The target is an HTH arsR-type domain-containing protein from unclassified Candidatus Nanohaloarchaea.

Target sequence: MVKLPTEKKLSNEIQIAKDLAEQGYEDVLMLNRETAQKVFTEKRMELIEIIKEGETESVRELSRKVGRDVSGVSKDLKLLYEHDLIKFEKGKQNRKAPKMRHANIFVKPIITKTKTNEN

Starting minibinder sequence: MKKWKRYERGPKLTKEGPTVLPRRLESEDEDDPERYDIDATVRPKEEDGEEKYDTKIEVKKGDDVETEEITFDSLSELQKKYEEILKAIEKL

Folding the sequences together gives this model.
Amino acid sequence: MVKLPTEKKLSNEIQIAKDLAEQGYEDVLMLNRETAQKVFTEKRMELIEIIKEGETESVRELSRKVGRDVSGVSKDLKLLYEHDLIKFEKGKQNRKAPKMRHANIFVKPIITKTKTNEN
Amino acid sequence: MKKWKRYERGPKLTKEGPTVLPRRLESEDEDDPERYDIDATVRPKEEDGEEKYDTKIEVKKGDDVETEEITFDSLSELQKKYEEILKAIEKL
Repeated sequence: MVKLPTEKKLSNEIQIAKDLAEQGYEDVLMLNRETAQKVFTEKRMELIEIIKEGETESVRELSRKVGRDVSGVSKDLKLLYEHDLIKFEKGKQNRKAPKMRHANIFVKPIITKTKTNEN
Repeated sequence: MKKWKRYERGPKLTKEGPTVLPRRLESEDEDDPERYDIDATVRPKEEDGEEKYDTKIEVKKGDDVETEEITFDSLSELQKKYEEILKAIEKL
């Protein structure tokens, strides 16, 4: 069950996003490590590598490129969509074209350190 | 009465600023779950020596988006309002 963050965690999320904006990023999705591990399987990463090129115009086209059943690819795309990794645009002939939803995807780091200066 | 699950979504940086507290509510329906995405885009500002939080809260269901813009005096008040919205959806 997911709880709302503490004020400190919320403030930190705001600061991280502000730091990224100062570095010039404009369109970033941030995933925690656990989510990334669930979503970024070998098969789903193959789909993402193709989708990010921006030339995919249908789910069936994507299925042919990876040599997989349309139903299996559609299920993977649904998971990617539910986690905000992709969107669907209307392509040619009213086909749904999978596209990357954000320009950048960052996975939050695990920071391991001794507490020497705070708290 | 419907039962809902709360999911954490990843925070974002958009052209409008940082989006925080991203949650998804999904009804427990095996065939056709209802899904709401709730995003809060927060722009901190200083007024008269006090930090305020200009916030746009978006409640999305499919292509439908309802937007509320609120200036909060604190992040705690933002969290309280956000929780109220989640609970209101869970009563549907």

Every structure and every change in binding described here is a computed prediction rather than a measurement.

## Variant 1: K15F and V20L

With K15F and V20L, computed binding goes down sharply from the starting design, the first template. Binder K15, in a loop, only grazes target E26, while V20, on a strand, rests against target L10 and I14. Leucine may crowd that helix face, but the variant cannot be placed reliably on the target, and neither edit is isolated.

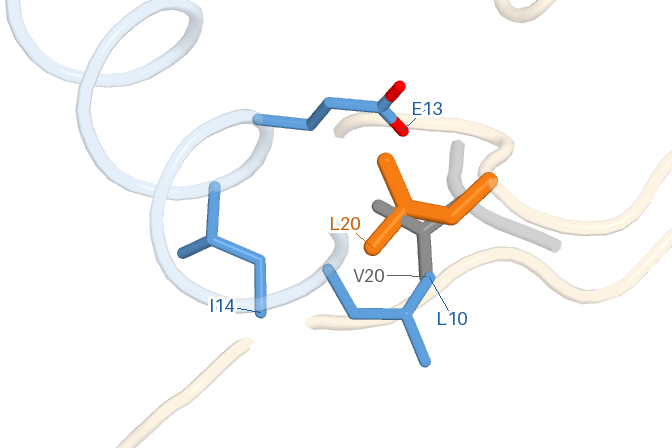
V20L beside target L10, E13 and I14, with the old side chain in gray, the new one in orange and target residues in blue. The close-ups each come from a single predicted structure, whose polar contacts are dashed; some don't hold up in repeat predictions, and the text doesn't count them.

## Variant 2: L13A

L13A underperforms the template in silico. Binder L13 sits on a strand, hydrogen-bonding backbone to backbone with target V28 and nestling its side chain among target A17, L20, A21, E26 and V28. The variant's position on the target is uncertain, but alanine probably leaves this largely hydrophobic pocket underfilled.

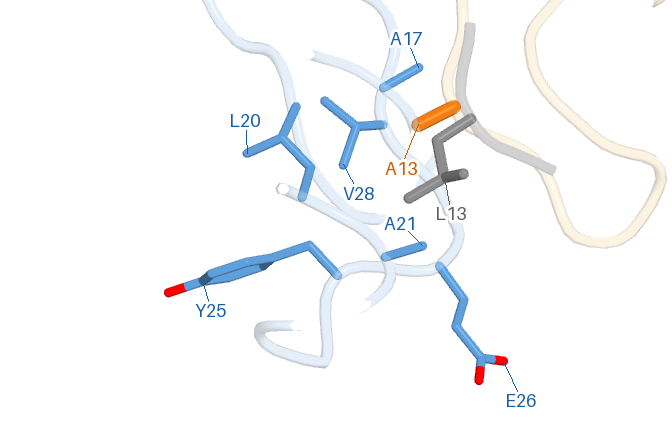
L13A with target A17, L20, A21, Y25, E26 and V28.

## Variant 3: E8V and L13Q

Combining E8V with L13Q brings a large drop in computed binding. Binder E8, on the first strand, has only a glancing contact with target K9. No dependable complex emerges. Burying glutamine's polar amide in the leucine's pocket is a plausible cost, though losing an acid near K9 could also contribute.

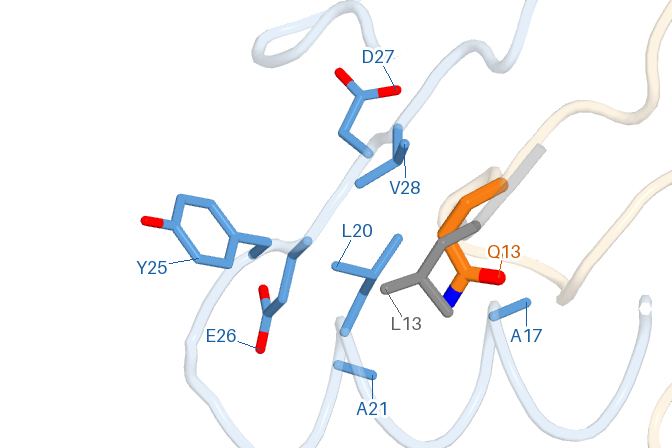
L13Q with target A17, L20, A21, Y25, E26, D27 and V28.

## Variant 4: R9K and L13M

The R9K and L13M variant underperforms in silico. In the template, binder R9 reaches from a loop to form a salt bridge with target D84. Both edits are conservative, yet the modelled arrangement becomes unreliable. Lysine keeps the charge without arginine's geometry, and methionine is hydrophobic without leucine's branch, so shape may matter at either site.

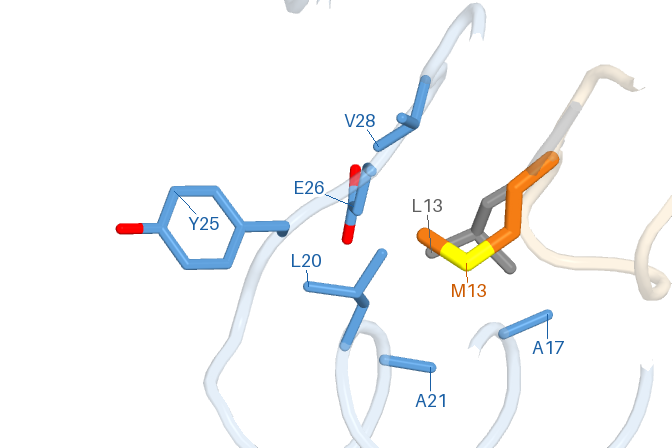
L13M with target A17, L20, A21, Y25, E26 and V28.

## Variant 5: L13Y

Computed binding goes down with L13Y. The new contacts cannot be read with confidence, but a rigid ring with a hydroxyl may fit poorly in the space leucine occupies between the target's helix and V28. Alanine also lost ground here, suggesting a pocket that is selective about size and shape.

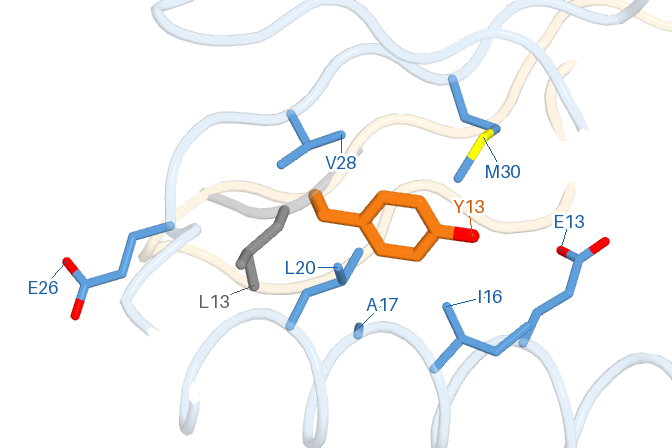
L13Y with target E13, I16, A17, L20, E26, V28 and M30.

## Variant 6: L13F and E83K

Together, L13F and E83K underperform the template in silico. Binder E83, on the helix, lies against target L4, and the model gives no trustworthy placement once it and L13 are changed. The result fits a pocket that disfavors rings even without a hydroxyl, although the charge reversal could be responsible too.

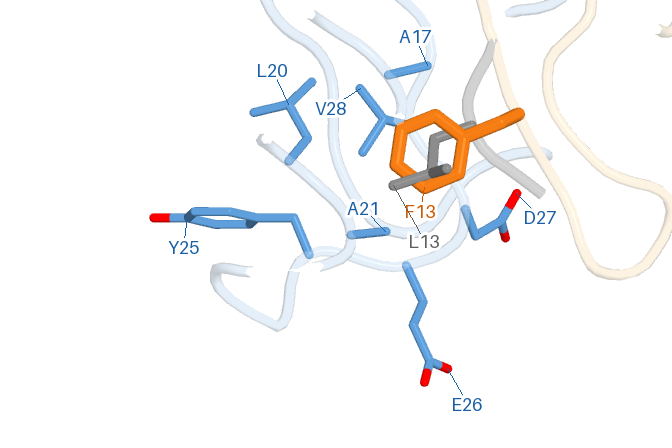
L13F with target A17, L20, A21, Y25, E26, D27 and V28.

## Variant 7: R9Q and V42S

R9Q with V42S lowers computed binding. Neutral glutamine cannot reproduce binder R9's salt bridge to target D84, and serine removes hydrophobic surface from the strand position where binder V42 meets target I14. Either loss might account for the result, and the complex is too uncertain to tell them apart.

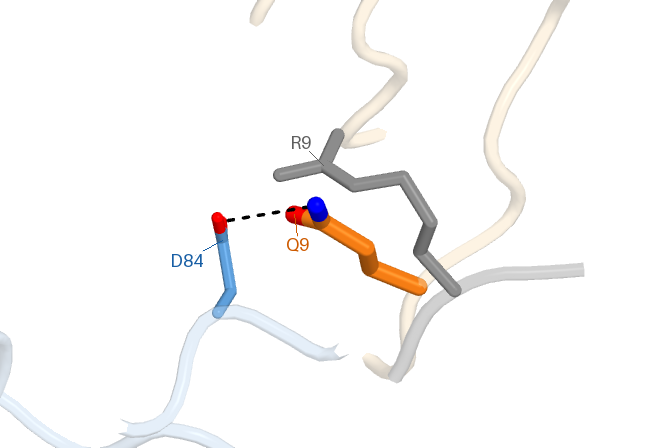
R9Q with target D84.

## Variant 8: K15Y

K15Y alone underperforms in silico, with no well-defined binding arrangement. Binder K15's faint contact with target E26 does little to explain this. A positive charge near that acid may help, which would also fit the variant containing K15F. The starting design remains the template.

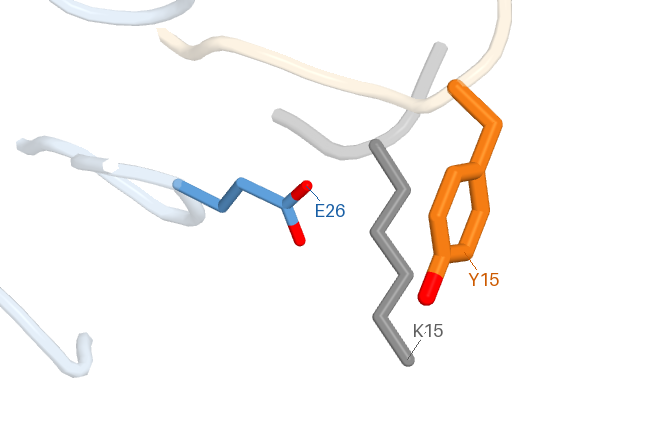
K15Y with target E26.

## Variant 9: D37E and Q79K

With D37E and Q79K, computed binding goes up, and this variant becomes the template. On a binder strand, D37 had no stable target contact. The longer glutamate forms a salt bridge with target R101, although it also approaches the like-charged target D84.

On the binder helix, K79 keeps glutamine's hydrogen bond to the backbone of target P5 and lies against target L4 instead of L10. Binder K15 also settles against target E26, gaining a backbone hydrogen bond. Either edit, or both, may supply the benefit.

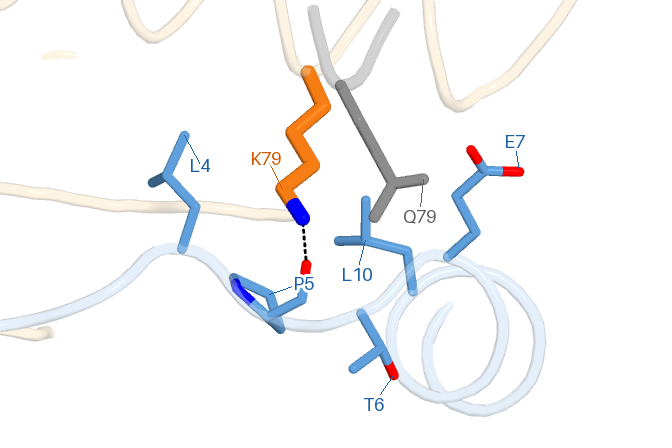
Q79K with target L4, P5, T6, E7 and L10.

## Variant 10: P11V and R24E

The pair P11V and R24E underperforms the new template in silico. At binder loop position 11, valine retains proline's contact and backbone hydrogen bond with target M30 but loses target E13. Binder R24, on a strand, touched target E82 and hydrogen-bonded to its backbone. Glutamate does neither and may be repelled by that acid. Binder R9 and L13 also lose some packing, so the cost may extend beyond the edited sites.

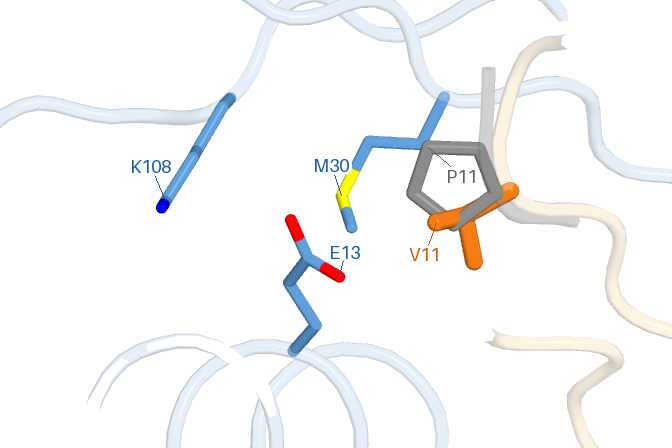
P11V with target E13, M30 and K108.

## Variant 11: P18V

P18V outperforms the template in silico and is carried forward. Like the proline, binder V18 touches target I14 and A17. Around it, target I14 trades contacts with binder V42 and P44 for contacts with V20 and L75. Valine suits a strand and restores a backbone NH, so the gain may come from a better-seated strand and rearranged packing.

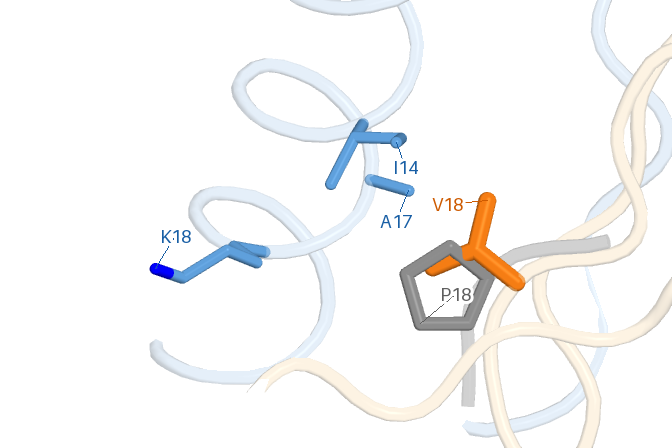
P18V with target I14, A17 and K18.

## Variant 12: L13I, V18I and L86E

Computed binding falls steeply with L13I, V18I and L86E. Binder I13 keeps the backbone bond to target V28 and still touches A17 and L20, but loses target A21, Y25 and E26. Branching closer to the backbone seems to leave part of the pocket empty.

Binder I18 contacts the same residues as valine, and helix position 86 only brushes target L4 before and after. Binder P11 also loses target E13. L13I shows the clearest local damage, but it is not tested alone.

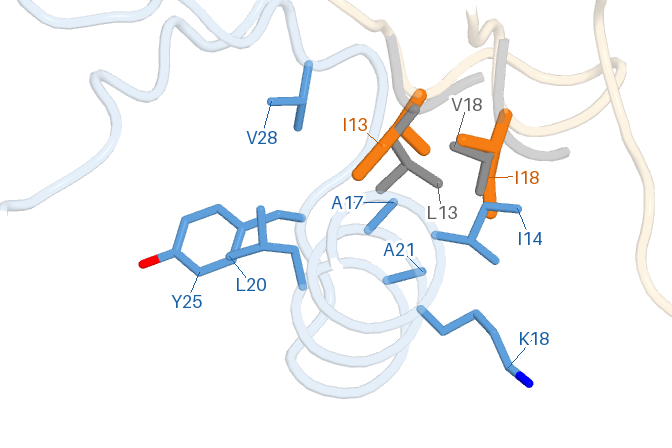
L13I and V18I with target I14, A17, K18, L20, A21, Y25 and V28.

## Variant 13: V18L and K87E

V18L plus K87E underperforms by a wide margin in silico. Binder L18 adds target E13 to its contacts with I14 and A17, and binder Y53 reaches I14. However, binder L13 loses target A17 and V20 loses I14, as if the larger side chain displaces its neighbors. Helix position 87 makes no lasting target contact in either form, though its charge reversal may still matter.

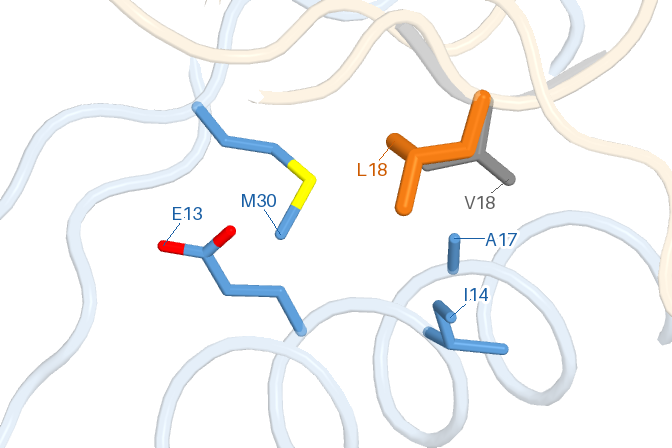
V18L with target E13, I14, A17 and M30.

## Variant 14: K12S

K12S sends computed binding down. From its strand, binder K12 lies along target L29, D84 and H102 and forms a salt bridge with D84. Serine is short and uncharged, and only skims target V28, L29, M30 and H102. In this template, nothing appears to make up for the lost reach and charge.

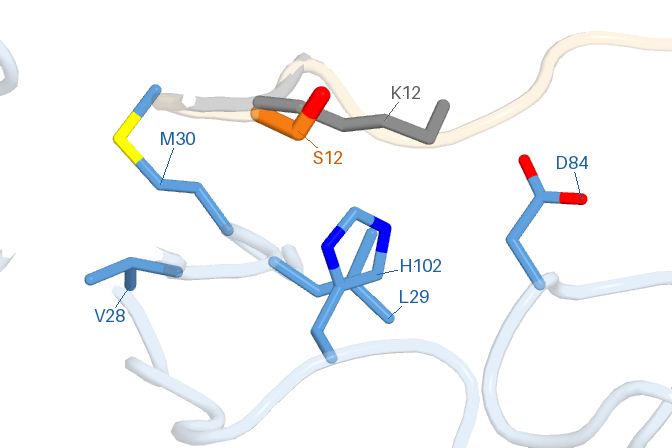
K12S with target V28, L29, M30, D84 and H102.

## Variant 15: K15E, V20I and R23Y

With K15E, V20I and R23Y, computed binding is essentially unchanged, and the template stays. Binder E15 loses lysine's contact with target E26, as might be expected between acids, while I20 keeps valine's contacts with target L10 and I14.

At binder strand position 23, arginine touched target L4, whereas tyrosine covers V2, L4 and P5. Binder R6 gains a hydrogen bond to the backbone of target V2, and binder V42 and L75 pick up target I14 and E7, respectively. Gains and losses may be cancelling.

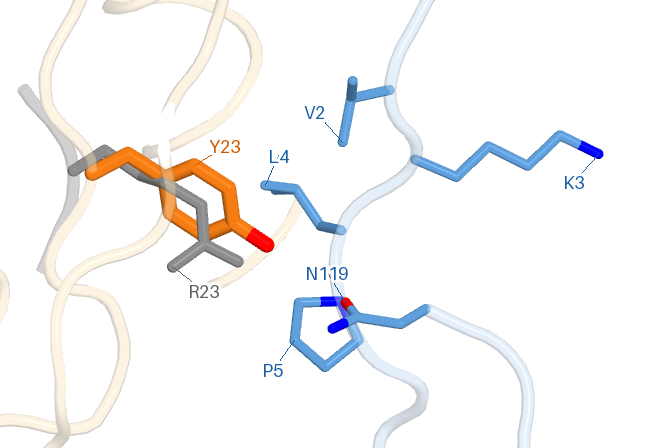
R23Y with target V2, K3, L4, P5 and N119.

## Variant 16: G10S, K12S and R23Y

The combination of G10S, K12S and R23Y outperforms the template in silico and replaces it. In the binder loop, G10 was only loosely near target L29 and M30, and serine now rests on L29. Binder S12 again gives up the salt bridge to target D84, and P11 loses its packing against target M30.

Binder Y23 lies against target L4 and P5 and hydrogen-bonds to the backbone of K3. Binder R6 again bonds to target V2, and P44 regains target I14. Since K12S alone was unfavorable, G10S, R23Y or both probably compensate, with S10 perhaps replacing the lysine's hold on L29.

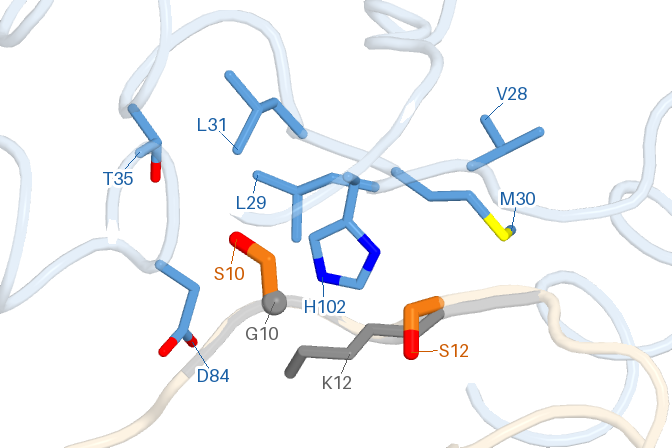
K12S and G10S with target V28, L29, M30, L31, T35, D84 and H102.

## The final design

Variant 16 is the best design overall, carrying G10S, K12S, P18V, R23Y, D37E and Q79K. It far outperforms the starting design in silico, and its interface is modelled with confidence, although binder E37's salt bridge to target R101 no longer appears.

Final sequence: MKKWKRYERSPSLTKEGVTVLPYRLESEDEDDPERYEIDATVRPKEEDGEEKYDTKIEVKKGDDVETEEITFDSLSELKKKYEEILKAIEKL

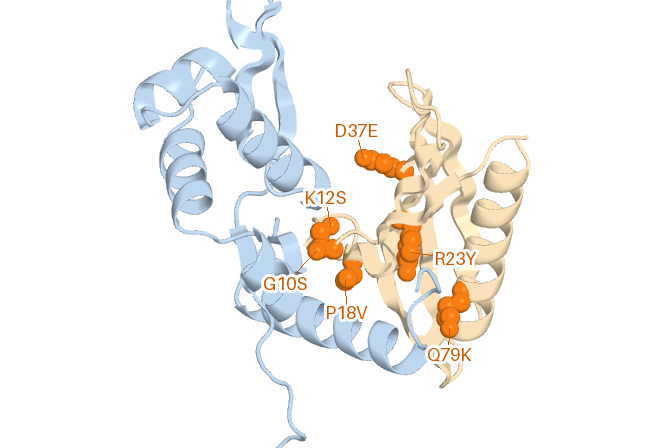
The final complex, with the target in pale blue, the binder in pale orange and side chains that differ from the start as orange spheres.

## What this target wants

The predictions favor a binder that pairs backbone to backbone with target V28 and M30, through binder positions 13 and 11, and places leucine at 13 in the pocket formed by target A17, L20, A21 and V28. Every variant replacing that leucine loses computed binding, though only alanine and tyrosine are tested alone.

Along the target's helix, the predictions favor compact hydrophobic side chains: valine at binder 18, valine or perhaps isoleucine at 20, and L21, P44 and L75 covering target L10 and I14. The target's N-terminal stretch offers hydrophobic surface at L4 and P5 and exposed backbone for hydrogen bonds, met by binder R6, Y23, K79, Y82 and E83.

Around the edges, the favored design keeps binder R9, K15 and R24 near target D84, E26 and E82, and binder E8 and E51 near target K9 and K18. The predictions argue against replacing L13, putting an aromatic residue at 15, or shortening K12 without compensation. Less certainly, because the edits came in groups, they also disfavor leucine at 18 or 20, enlarging V18 to isoleucine, and replacing R9, P11 or R24.